User: The target is a DUF3775 domain-containing protein from Thiohalomonas denitrificans, possibly a single domain of it, and the binder is a nanobody.

Target sequence: MIELNPDIVRAVIERAREFQAQDSVVFPDEQTIPSDDAEWAMQVVAGHDEDTVLEEGRTLIDDLEPDQQVTLMALMWVGRGDFAPEEWEEALEQGRDLYADNTADILFSTPMVSDYLEEGLAALGYQE

Starting nanobody: EVQLVESGGGLVQAGGSLRLSCVASGIFSLNGATAWYRQPPGNERDWVATISRFSTVYADSVKGRFTVSRDNAKNTLYLQMNSLEPEDTATYYCWDNDFGIWGQGTLVTVSS

Computed backbone of the complex, before any changes:
Amino acid sequence: MIELNPDIVRAVIERAREFQAQDSVVFPDEQTIPSDDAEWAMQVVAGHDEDTVLEEGRTLIDDLEPDQQVTLMALMWVGRGDFAPEEWEEALEQGRDLYADNTADILFSTPMVSDYLEEGLAALGYQE
Amino acid sequence: EVQLVESGGGLVQAGGSLRLSCVASGIFSLNGATAWYRQPPGNERDWVATISRFSTVYADSVKGRFTVSRDNAKNTLYLQMNSLEPEDTATYYCWDNDFGIWGQGTLVTVSS
């Protein structure tokens, strides 16, 4: 049983989907990464403080207790396949080792994070 | 197999500066969130800074002194460290969330 209300996870999923669906949010793959350093560097920092959807999602996550933020990271990793569902405690331990005031920034910058969080919930028995 | 390799560590006097580099090797590229952590001798690993496509964030202990940046063409993450203090002595690691991997670390020693 996870230590976080699944409805909170679903709210994070909705915010991440809304953020990542915006026309201004582009996740390059290896073949589409621009070789122009100035353009890439500008994109990395340019959207930080002006994106209302990003800021709302950041606020939602930052208001969670640290162990709840760790749970979000672990759910993403289980859903992505880094850990099997049986390795839930190992995923939590990695989250505790990495925990910092960066959870929202990690999650929202991860392509497909909403699908991973959904898969993590399902793997731990929270579908429906 | 992809790797992250840190470099640029060394011995520096208090008040000095260093720039650390973290290079991604192979076909791997630094696309998402990457972060600097440090492990002081005999202590737990501490977070330093995170850079992503959309933001940069810093631990309070390094704000105003350290700057993280990224050079996509070189697949290189940088940490510019200014006004170094003895408490900054640590092995510095980079970490990448997209592949869940750590570098091997580079030692920074700040003498008083």

Where does the nanobody sit?

Advisor: On a mostly helical surface that includes target Phe19, Trp77, Leu98, Asp105, Ile106 and Ser109, along with loop residue Asn102. Numbering is sequential along each chain, with no antibody scheme. Every structure and effect on binding here is computed by a model, not measured.

User: The first step is Val57Leu, in the binder's CDR2. What happens?

Advisor: Val57 rests against target Asn102. The variant ranks about level with the start, which remains the parent sequence. Leucine reaches target Asp105 as well and the pose shifts, but the added contact brings no clear predicted benefit.

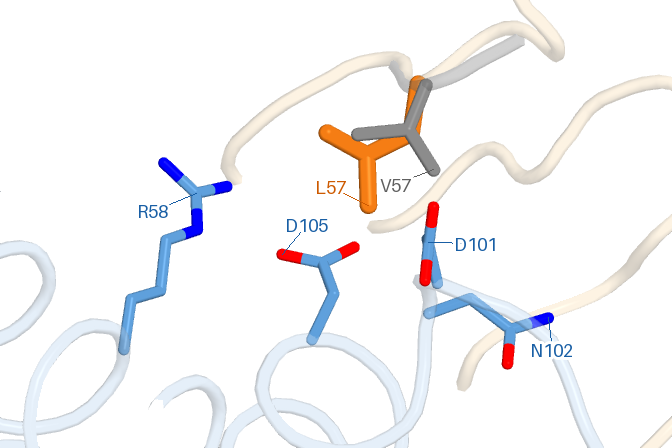
Val57Leu near target Asn102 and Asp105, with the old side chain gray, the new one orange and target residues blue. In every panel, a dashed line is a polar contact in that particular model; some don't hold up in repeat predictions, and the text doesn't count them.

User: What about Ser52Asn, also in CDR2?

Advisor: Ser52 only grazes target Asp105 and Ser109. With asparagine, the nanobody is predicted to bind far worse. It has no reliable pose, so a shortage of room for the amide is only a guess.

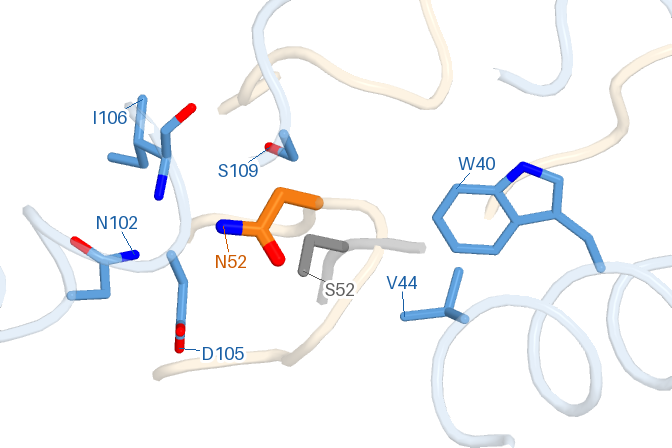
Ser52Asn among target Asn102, Asp105, Ile106 and Ser109.

User: And Ser52His?

Advisor: This replaces the same serine at the edge of target Asp105 and Ser109, and it ranks far lower. The complex cannot be modelled with confidence; perhaps the ring is too large for the space.

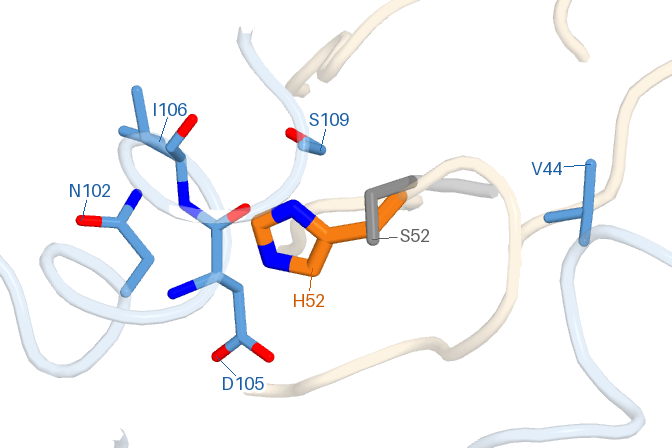
Ser52His laid onto the earlier pose, near target Asp105 and Ser109.

User: How does Ala33Thr in CDR1 fare?

Advisor: Ala33 lies against target Ile106. The threonine variant is a poorer predicted binder. Its placement is uncertain, though a branched, partly polar side chain may fit badly where a methyl meets a hydrophobic residue.

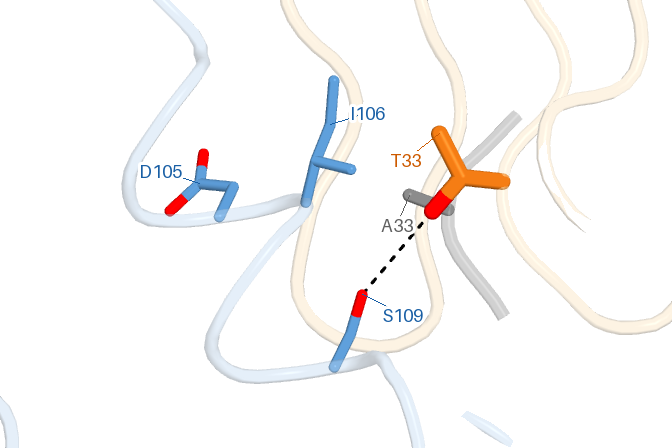
Ala33Thr beside target Asp105, Ile106 and Ser109.

User: What does Asp98Glu do in CDR3?

Advisor: Asp98 makes marginal contact with target Arg80 and Pro111. The variant is expected to be a stronger binder and becomes the parent sequence. Glutamate itself just brushes Arg80, but the pose shifts, bringing binder Phe54 against target His48 and binder Val57 against target Asp105. The gain may come from that repositioning, since no new salt bridge appears.

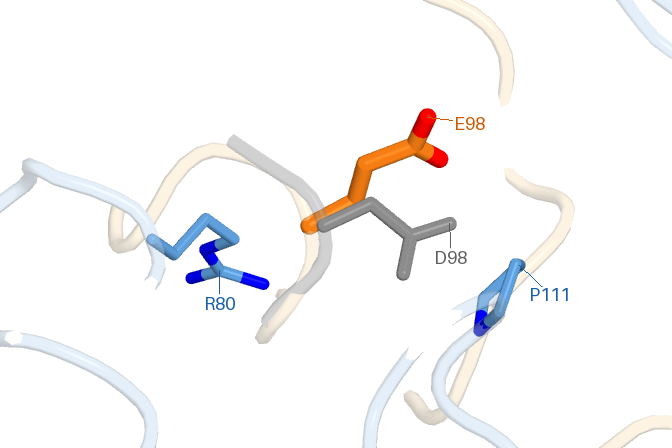
Asp98Glu near target Arg80 and Pro111.

User: How about Ser55Tyr in CDR2?

Advisor: Ser55 hydrogen-bonds to target Asp105. Tyrosine underperforms badly in silico, leaving no trustworthy pose. Its hydroxyl sits much farther from the backbone, so it probably cannot stand in for serine's.

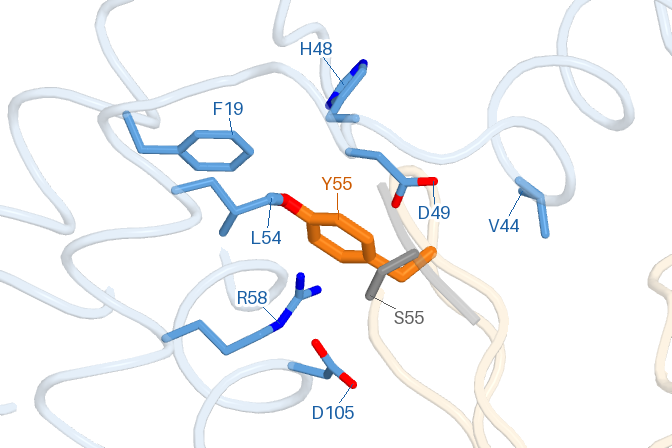
Ser55Tyr with target His48, Arg58 and Asp105 among its neighbours.

User: What comes of Thr34Met in CDR1?

Advisor: Thr34 has no consistent contact with the target. The mutation ranks lower. Methionine makes none either, but the pose moves: binder Arg53 loses a hydrogen bond to the backbone of target Val26, and binder Phe54 leaves target His48. The effect looks indirect, perhaps through how the nanobody's loops are supported.

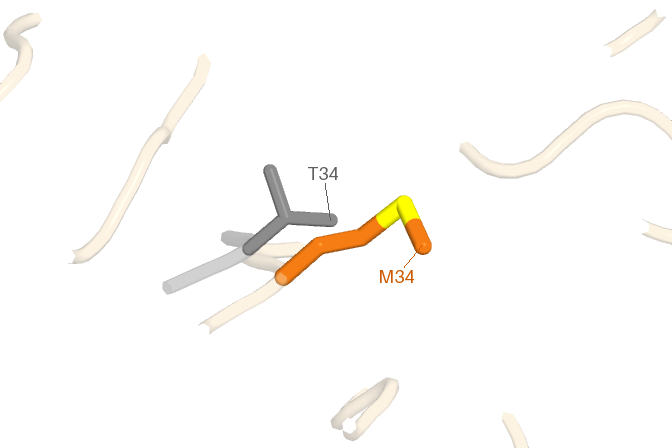
Thr34Met, with no target residue close enough to draw.

User: Suppose Val57Leu is made now, with Glu98 in place?

Advisor: In this parent sequence, Val57 leans on target Asp105. The leucine variant is predicted to bind better, and the mutation is carried forward. Leucine spans both target Asn102 and Asp105, plausibly thanks to its extra carbon. The same mutation is neutral in the starting design, so its value seems to depend on the pose it inherits.

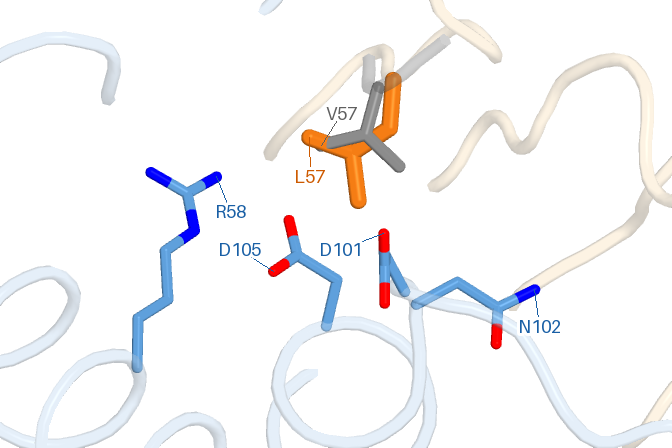
Val57Leu beside target Arg58, Asp101, Asn102 and Asp105.

User: What is the result of Ser55Arg?

Advisor: It removes the serine bonded to target Asp105, and the result is a much poorer predicted binder. The nanobody adopts a different pose, with arginine against target Phe83 and in a salt bridge with target Glu87. Although its charge complements Asp105, it may be too long for the original site.

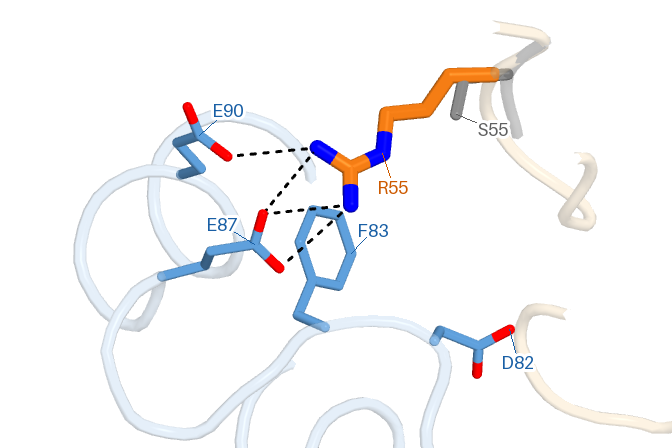
Ser55Arg near target Phe83 and Glu87, with the old binder laid onto the new pose.

User: And Ser55Asp?

Advisor: Again the starting point is serine's hydrogen bond to target Asp105. Aspartate ranks far lower. It forms a salt bridge with target Arg58 but sits close to the like-charged Asp105. The pose shifts, parting binder Phe54, Asp71 and Asn72 from target Phe27, Met42 and Trp40, respectively. Repulsion likely outweighs the new pairing.

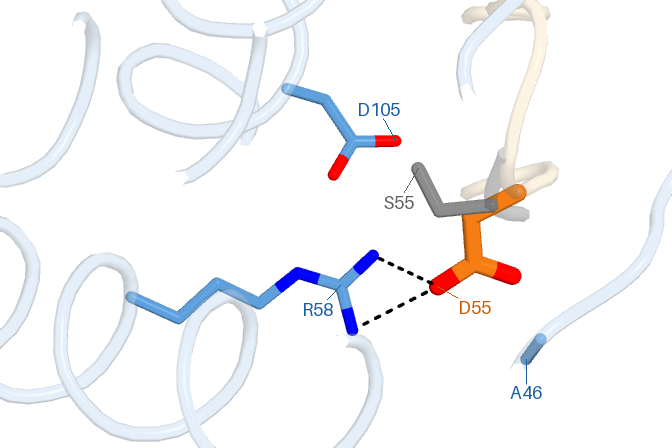
Ser55Asp near target Ala46, Arg58 and Asp105.

User: The next step is Leu57Gly. How does it compare?

Advisor: Leu57 covers target Asn102 and Asp105. The glycine variant is expected to be a much weaker binder. The position no longer holds any lasting contact, which suggests that the side chain's packing matters; glycine may also loosen the backbone.

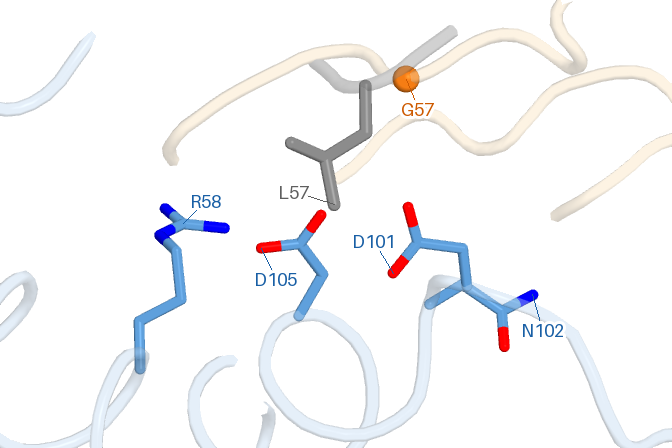
Leu57Gly facing target Asn102 and Asp105.

User: What about Leu57Phe?

Advisor: The same leucine, lying across target Asn102 and Asp105, gives way to a ring. This underperforms the parent sequence by a wide margin in silico. No dependable pose emerges, but a rigid aromatic group may exceed the space that leucine fills.

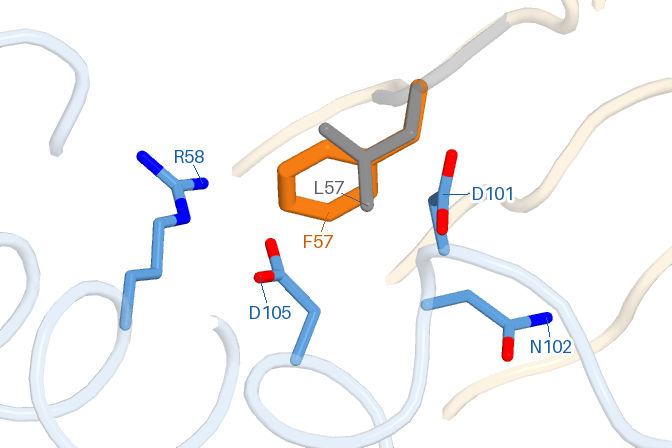
Leu57Phe laid onto the earlier pose, near target Asn102 and Asp105.

User: How does Phe54Tyr in CDR2 turn out?

Advisor: Phe54 nestles among target Phe19, Val25, Phe27 and Ser109. The variant is predicted to bind much worse. Tyrosine keeps only Phe19 and Ser109, and in the shifted pose binder Asp71 and Asn72 lose target Met42 and Trp40. This largely hydrophobic pocket probably accommodates an added hydroxyl poorly.

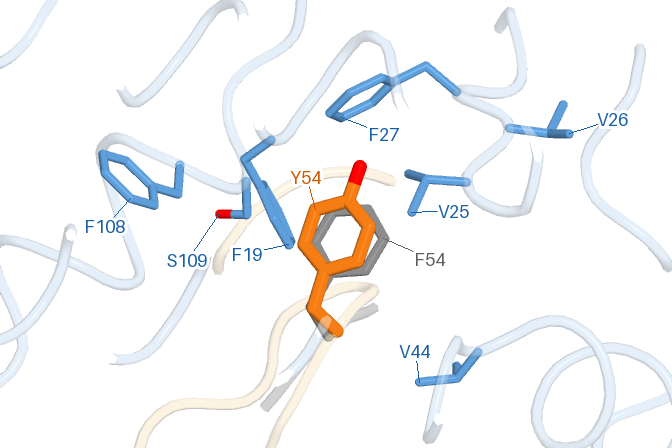
Phe54Tyr among target Phe19, Val25, Phe27 and Ser109.

User: And Thr50Ser, at the start of CDR2?

Advisor: Thr50 both hydrogen-bonds to target Asn102 and presses against it. Serine ranks far lower, with no convincing placement on the target. Since the hydroxyl remains, threonine's methyl may be what supplies the packing or orients the bond.

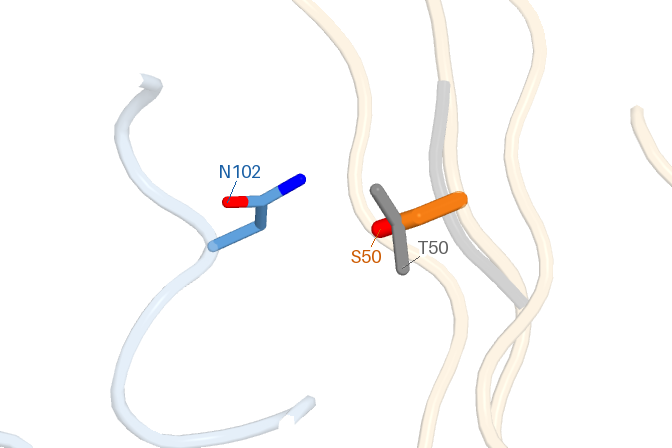
Thr50Ser laid onto the earlier pose, beside target Asn102.

User: What happens with Ser52Thr?

Advisor: In the current parent sequence, Ser52 hydrogen-bonds through its backbone to target Gln43. Threonine outperforms it in silico and is kept. It sits against target Asp105 and Ser109, although binder Arg53 and Asp71 lose their packing with target Trp40 and Met42. One added methyl seems to fill a gap that cannot take asparagine or histidine, though those were tried in an earlier background.

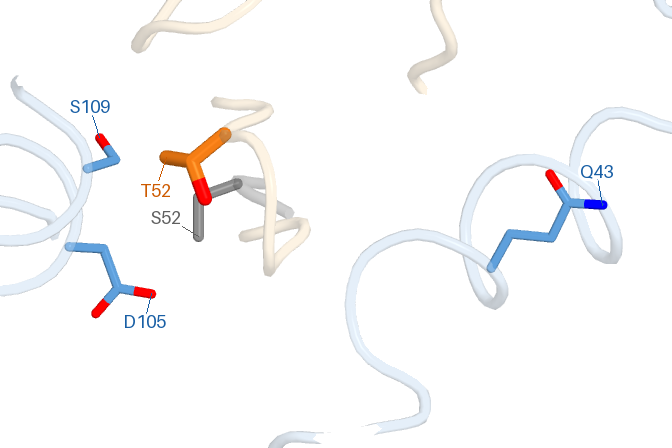
Ser52Thr near target Gln43, Asp105 and Ser109.

User: What does Gly100Leu do in CDR3?

Advisor: Gly100 has no persistent target contact. The variant is a better predicted binder and becomes the parent sequence. Leucine settles against target Trp77 and Asp82. As the pose adjusts, binder Leu30, Asn31 and Arg53 gain contacts with target Glu30, Pro111 and Trp40, respectively. In exchange, binder Trp95 leaves target Trp77, and binder Asn97 loses hydrogen bonds to target Trp77 and Thr110. Covering the tryptophan with leucine, together with the gains elsewhere, apparently outweighs those losses.

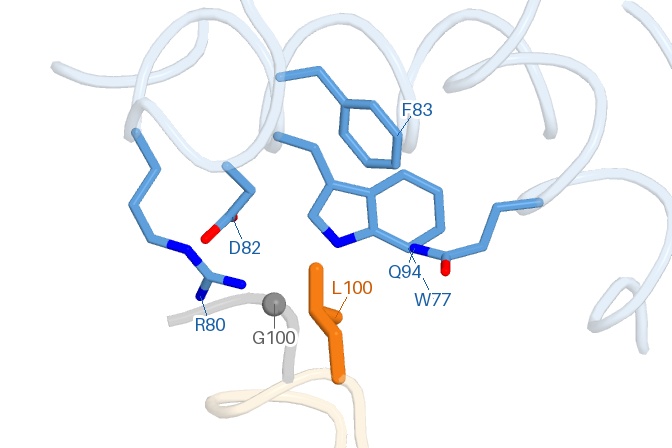
Gly100Leu beside target Trp77, Arg80, Asp82 and Phe83.

User: How about Phe28Tyr in CDR1?

Advisor: Phe28 only skims target Glu30. Predicted binding is essentially unchanged, so the parent sequence stays. Tyrosine skims the same residue, while binder Leu30 loses target Glu30 and binder Asn31 loses target Phe27 and Pro111. The contacts do not explain why those losses cost so little.

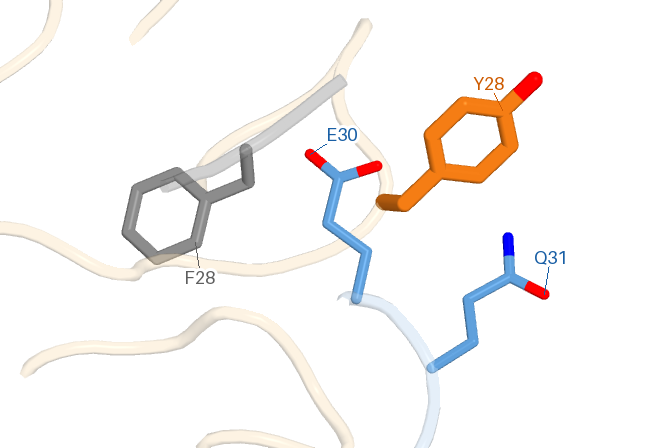
Phe28Tyr near target Glu30 and Gln31, with the old binder laid onto the new pose.

User: Which design is best overall?

Advisor: The one carrying Ser52Thr + Val57Leu + Asp98Glu + Gly100Leu. It ranks far higher than the start, and its interface is predicted with confidence.

Final nanobody: EVQLVESGGGLVQAGGSLRLSCVASGIFSLNGATAWYRQPPGNERDWVATITRFSTLYADSVKGRFTVSRDNAKNTLYLQMNSLEPEDTATYYCWDNEFLIWGQGTLVTVSS

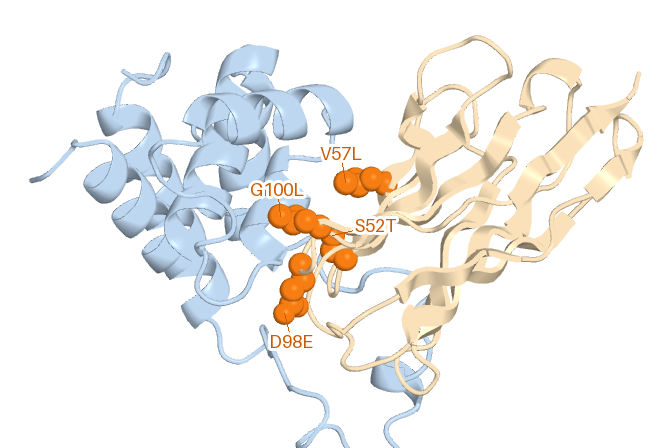
The final complex, with the target pale blue, the binder pale orange and the side chains that differ from the start as orange spheres.

User: So what does this target want from a binder?

Advisor: The predictions favor a closely fitted CDR2. Binder Thr50 hydrogen-bonds to target Asn102, and a small, neutral Ser55 does so to target Asp105. Binder Thr52 adds modest bulk against target Asp105 and Ser109, while a medium aliphatic Leu57 spans target Asn102 and Asp105. Binder Phe54 puts a nonpolar ring among target Phe19, Val25 and Phe27.

In CDR3, they favor a hydrophobic Leu100 against target Trp77, and Glu98, which seems to act through the pose. The framework also takes part, though no step tests it: binder Tyr37 and Trp102 meet target Leu98, and binder residues 69 to 72 run along target residues 40 to 44.

They disfavor bulk or charge at binder position 55, asparagine or histidine at 52, tyrosine at 54, serine at 50, and either glycine or phenylalanine at 57. Ala33Thr and Thr34Met are also worth avoiding. Around CDR2, close shape matching appears to count for more in predicted binding than a new salt bridge does.